Target, a bacterial thioredoxin domain-containing protein: MKVIKINSLWCPACLIMNNLLDKVKDKYALDIIDYDYDEDHEKIKIYNIGKILPVIIFLDNNNKEIKRIIGELKIKELTKILDNLERGF

Starting nanobody (VHH): QVKLQESGGGLVQPGGSLRLSCASSVPLSSFVQYGWYRQAPGKQRELVAGINGDGNTDYADSVKGRFTISRDDAKNTVFLQMNSLTTEDTAVYYCNALRFGPNDNDEYWGQGTQVTVSS

The site spanned a helical stretch of the target (E42, K43, K45, I46, Y47), a largely hydrophobic patch of strands (K2, V3, I4, D31, I33, Y35, L59) and the loop from N62 to E65. Numbering is sequential along each chain and follows no antibody scheme. Every structure and every effect on binding described here came from computation, not from experiment.

At the start, binder F100 in CDR3 lay across the strand patch. Binder Q33, L47, N52, D58, Y59, L98 and E107 met the helical stretch, with salt bridges from D58 to target K45 and from E107 to target K43. Binder S29, V32 and D54 held the loop. Each round mutated the best design so far, called the reference, and was compared with it.

Round 1 changed P to R at position 102, and predicted affinity increased. The CDR3 proline had made no stable contact, whereas the arginine rested against target Y35. Its long side chain probably suited the aromatic ring, though removing proline may also have freed the loop. The variant became the reference.

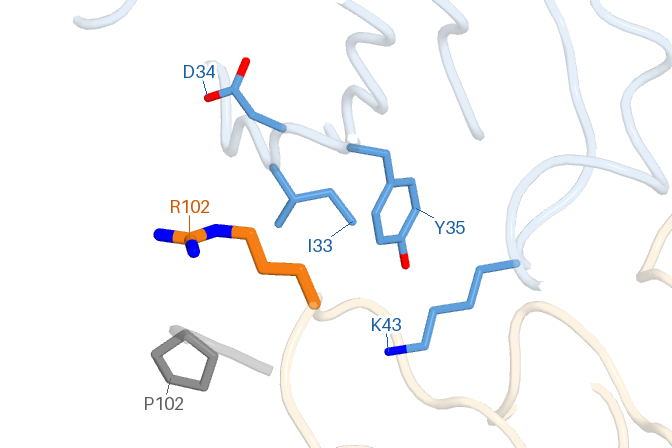
P to R at position 102, with the old binder laid onto the new pose, the old side chain gray, the new one orange and target I33, D34, Y35 and K43 blue. The close-ups each come from a single predicted structure, whose polar contacts are dashed; the text goes by what most predictions agree on, which may be fewer bonds.

Round 2 combined V to R at position 32 with L to Y at position 98, and predicted affinity decreased sharply. Binder V32 had touched target N63, and binder L98 target K43, but the variant could not be placed reliably. A charge beside the hydrophobic patch or a bulky ring beside the lysine could have been responsible. Neither mutation was kept.

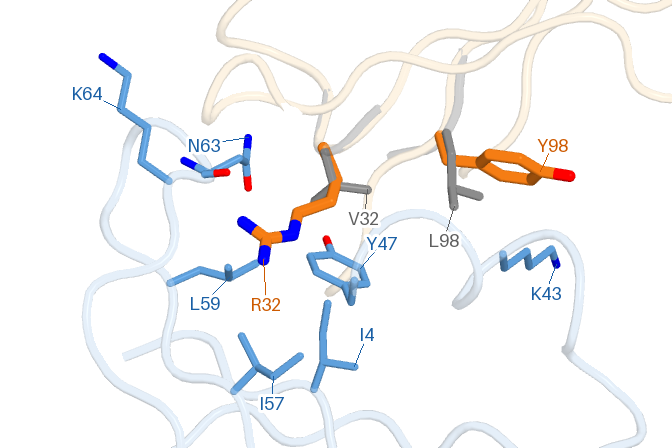
V to R at position 32 and L to Y at position 98, laid onto the earlier pose near target I4, K43, L59 and N63.

In round 3, F to Y at position 100 decreased predicted affinity. The phenylalanine had contacted target K2, V3, D31, I33 and L59. Tyrosine kept only D31 and I33, adding a hydrogen bond to D31, while the backbone of binder F31 gained one to target N63. The new bonds apparently did not repay the lost packing, and F100 stayed.

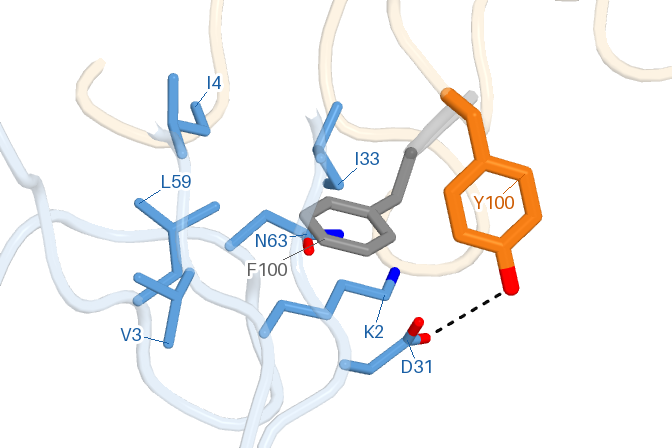
F to Y at position 100, with target K2, V3, I4, D31, I33 and L59.

Predicted affinity was essentially unchanged by N to L at position 56 in round 4. Both side chains only grazed target I46, so the added hydrophobicity probably had little to act on. Binder V32 picked up a contact with target L59, but the reference stood.

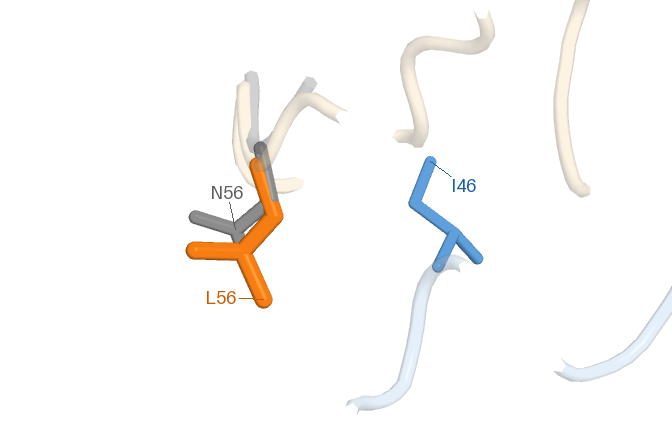
N to L at position 56, beside target I46.

Round 5, N to G at position 103, brought a large increase in predicted affinity. Neither residue made a lasting contact itself. Elsewhere, binder R102 reached target I33, binder D106 formed a salt bridge with target K43, and the backbone of binder Y59 recovered its hydrogen bond to target K45. Glycine allows backbone angles that other residues disfavor, which may have helped CDR3 settle. The mutation was carried forward.

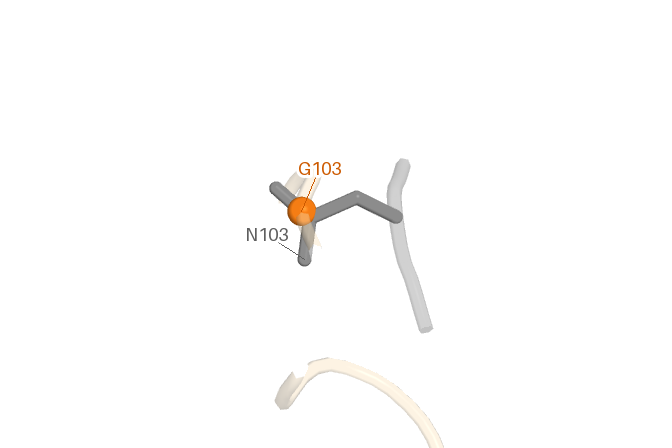
N to G at position 103, with no target residue close enough to draw.

With N to D at position 105 in round 6, predicted affinity decreased. This position had no consistent contact before or after, yet binder R102 lost target I33 and binder D106 lost its bridge to target K43. Another negative charge in an already acidic stretch of CDR3 may have rearranged the loop. N105 was retained.

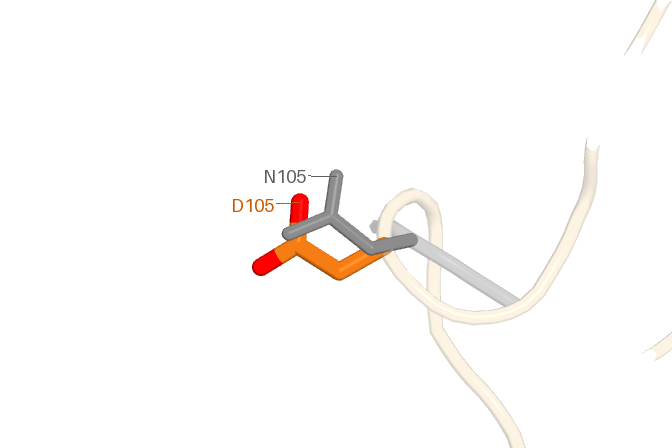
N to D at position 105, with no target residue in drawing range.

Round 7 changed Y to M at position 34 and also decreased predicted affinity. Neither side chain engaged the target steadily. Binder D54 gained a contact with target E65, but binder F100 left target I4, and the bridge from binder D106 to target K43 disappeared. The tyrosine, which stayed, may have supported the binding loops from within the nanobody.

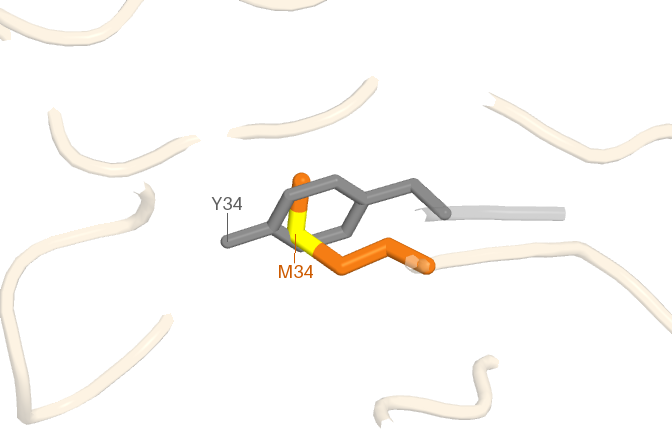
Y to M at position 34, with no target residue near enough to show.

Round 8 paired G to W at position 50 with R to L at position 102, for a large decrease in predicted affinity. Binder G50 had just brushed target I46. Binder R102 had lain against target I33 and Y35 and bridged to D40, despite sitting near the like charge of K43. No dependable pose emerged for the variant. Crowding by tryptophan and loss of the arginine's contacts were both plausible causes, and the pair was dropped.

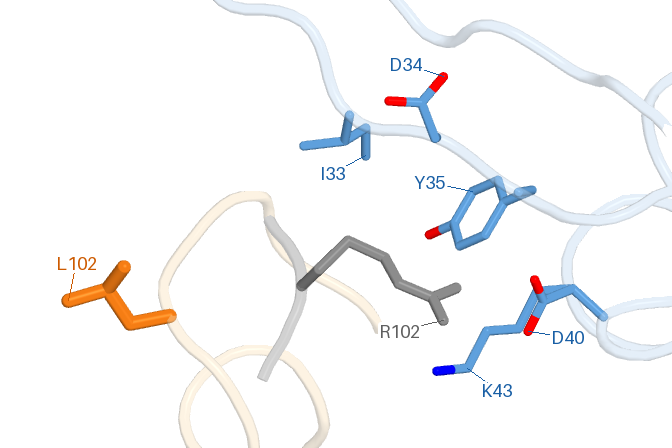
R to L at position 102, laid onto the earlier pose near target I33, Y35, D40 and K43.

In round 9, N to T at position 52 decreased predicted affinity steeply. Both residues sat against target I46. Binder D106 lost its bridge to target K43, while binder D54 gained contact with target E65 and binder R102 a hydrogen bond to the backbone of target D34. These mixed shifts did not explain so large a loss. N52 remained.

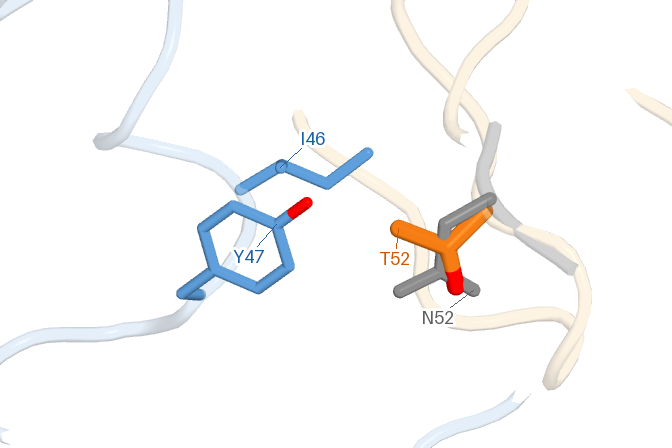
N to T at position 52, with target I46 and Y47.

Round 10 introduced V to F at position 32 and G to A at position 53, and predicted affinity increased. The valine had reached target L59 and N63, and phenylalanine extended this to I4, I33 and Y35. Alanine settled against target N63, which glycine had only skimmed. The backbone of binder L47 regained its hydrogen bond to target E42, although binder R102 lost target I33 and binder D106 its bridge to target K43. Fuller coverage of the hydrophobic patch was a likely benefit, but neither mutation was tested alone. Both entered the reference.

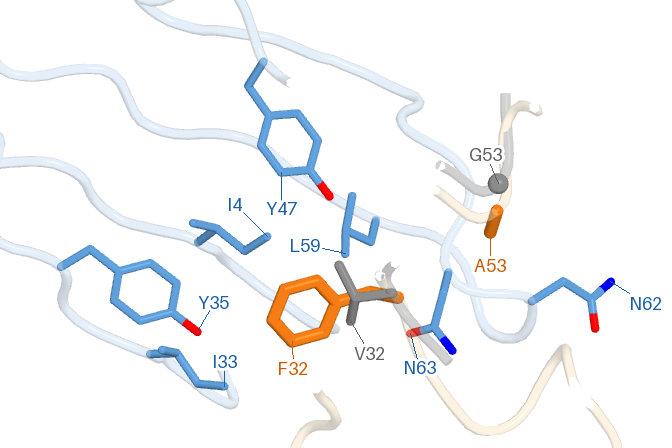
V to F at position 32 and G to A at position 53, with target I4, I33, Y35, L59 and N63.

Q to Y at position 33, in round 11, led to a decrease in predicted affinity. The glutamine had hydrogen-bonded to the backbone of target K43, and tyrosine exchanged that bond for contact with target I46. For a ring this large the trade appeared unfavorable, and Q33 was kept.

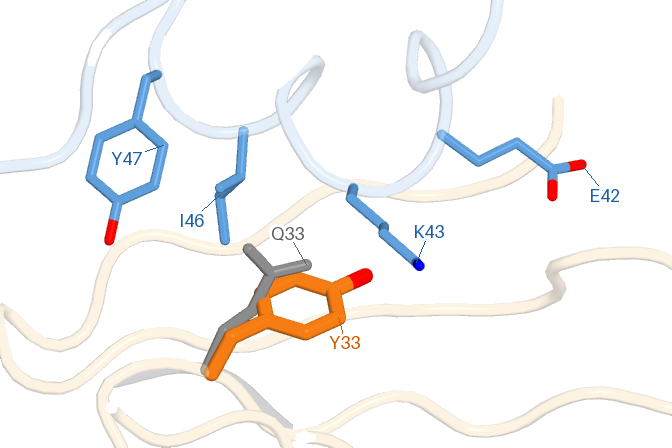
Q to Y at position 33, with target E42, K43, I46 and Y47.

Round 12 tested L to Y at position 98 alone, and predicted affinity decreased greatly. Tyrosine still touched target K43, and binder A53 gained target K64. However, binder L47 and Y59 lost their backbone hydrogen bonds to target E42 and K45, and binder E107 lost its bridge to target K43. The larger ring seemed to pry the nanobody from the helical stretch, and it may have contributed in round 2 as well. Leucine stayed.

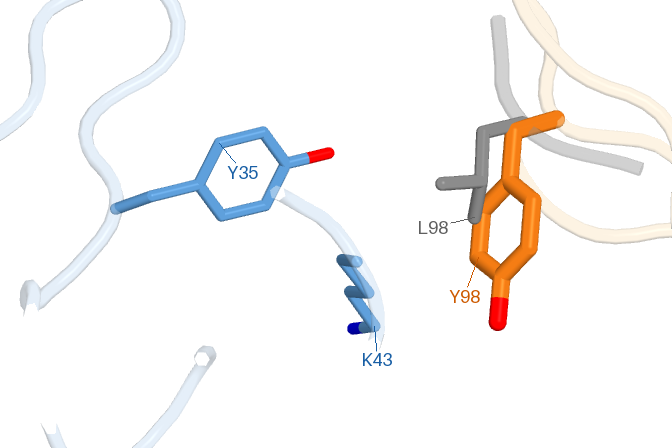
L to Y at position 98, beside target Y35 and K43.

In round 13, S to D at position 30 together with Q to V at position 33 left predicted affinity about level. Position 30 stayed at the fringe of target N63. Valine gave up the hydrogen bond to target K43 but nestled against target I46 and Y47, while binder L47 and D106 gained contacts with target K45 and I33, respectively. Compact hydrophobic packing may have offset the lost bond, though the aspartate's share was unknown. The reference was retained.

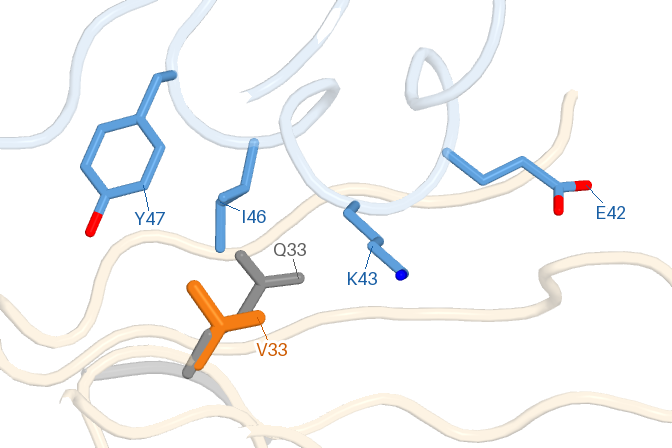
Q to V at position 33, with target E42, K43, I46 and Y47.

Round 14 changed S to D at position 29 and F to Y at position 32, and the decrease in predicted affinity was large. Position 29 kept its backbone hydrogen bond to target N63. Tyrosine preserved most of the phenylalanine's contacts and hydrogen-bonded to target Y35, but lost target L59. A hydroxyl in the hydrophobic patch or the new charge may have been costly, though the contacts changed little for such a drop. Both mutations were discarded.

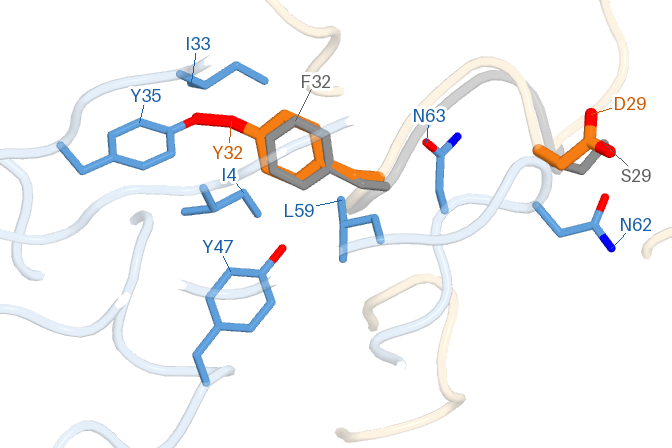
S to D at position 29 and F to Y at position 32, with target I4, I33, Y35, L59 and N63.

After R to Y at position 99 in round 15, predicted affinity decreased. The arginine had only marginal contact with target I33, the tyrosine had no stable contact, and binder F32 slipped off target L59. The effect was probably indirect, through the seating of the loops, and R99 stayed.

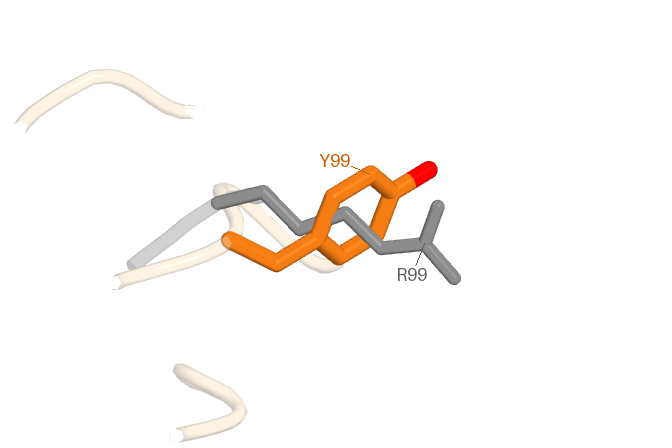
R to Y at position 99, with no target residue close enough to draw.

Round 16, Q to K at position 33, decreased predicted affinity sharply. The glutamine had bonded to the backbone of target K43, whereas the lysine variant had no trustworthy pose. A positive charge near target K43 and the hydrophobic I46 was plausibly unwelcome. The mutation was not adopted.

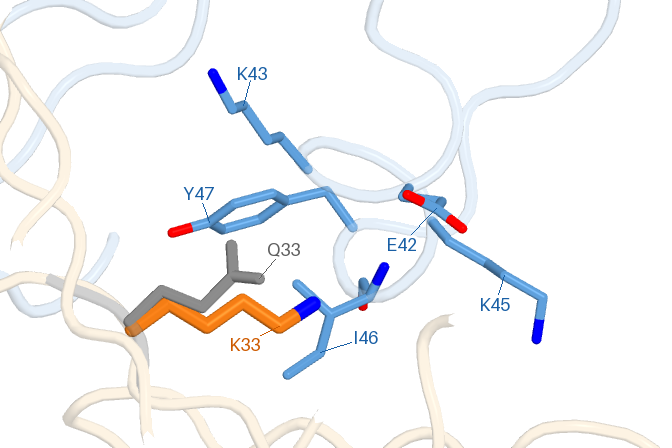
Q to K at position 33, laid onto the earlier pose near target E42, K43, K45, I46 and Y47.

The best design was the reference from round 10, carrying V to F at position 32, G to A at position 53, P to R at position 102 and N to G at position 103. Its interface was modelled with confidence, and its predicted affinity was far above that of the start.

Final nanobody: QVKLQESGGGLVQPGGSLRLSCASSVPLSSFFQYGWYRQAPGKQRELVAGINADGNTDYADSVKGRFTISRDDAKNTVFLQMNSLTTEDTAVYYCNALRFGRGDNDEYWGQGTQVTVSS

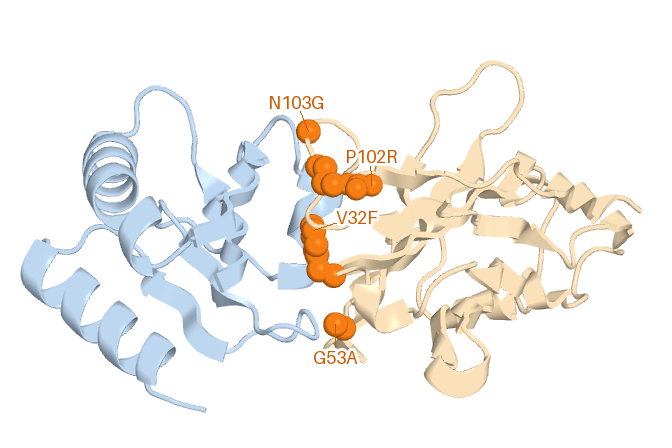
The whole final complex, with the target pale blue, the binder pale orange and the side chains that differ from the start as orange spheres.

Against this target, the predictions favored phenylalanines at binder positions 32 and 100 to cover the strand patch, with F32 introduced alongside a small A53. Along the helical stretch they favored leucine at binder position 98, asparagine at 52 and glutamine at 33, where valine was tolerated in one pairing. Acidic binder D58 and E107 paired with target K45 and K43, while binder S29, L47, D54 and Y59 supplied hydrogen bonds involving the backbone. In CDR3, glycine at 103 and arginine at 102 each raised predicted affinity, although neither held a steady contact in the final model. The predictions disfavored tyrosine at binder positions 33, 98 and 100, lysine at 33 and threonine at 52, as well as the pairs that placed arginine or tyrosine at 32 or tryptophan at 50. They also argued for preserving binder Y34, R99 and N105, where the substitutions tried were costly despite little or no direct contact.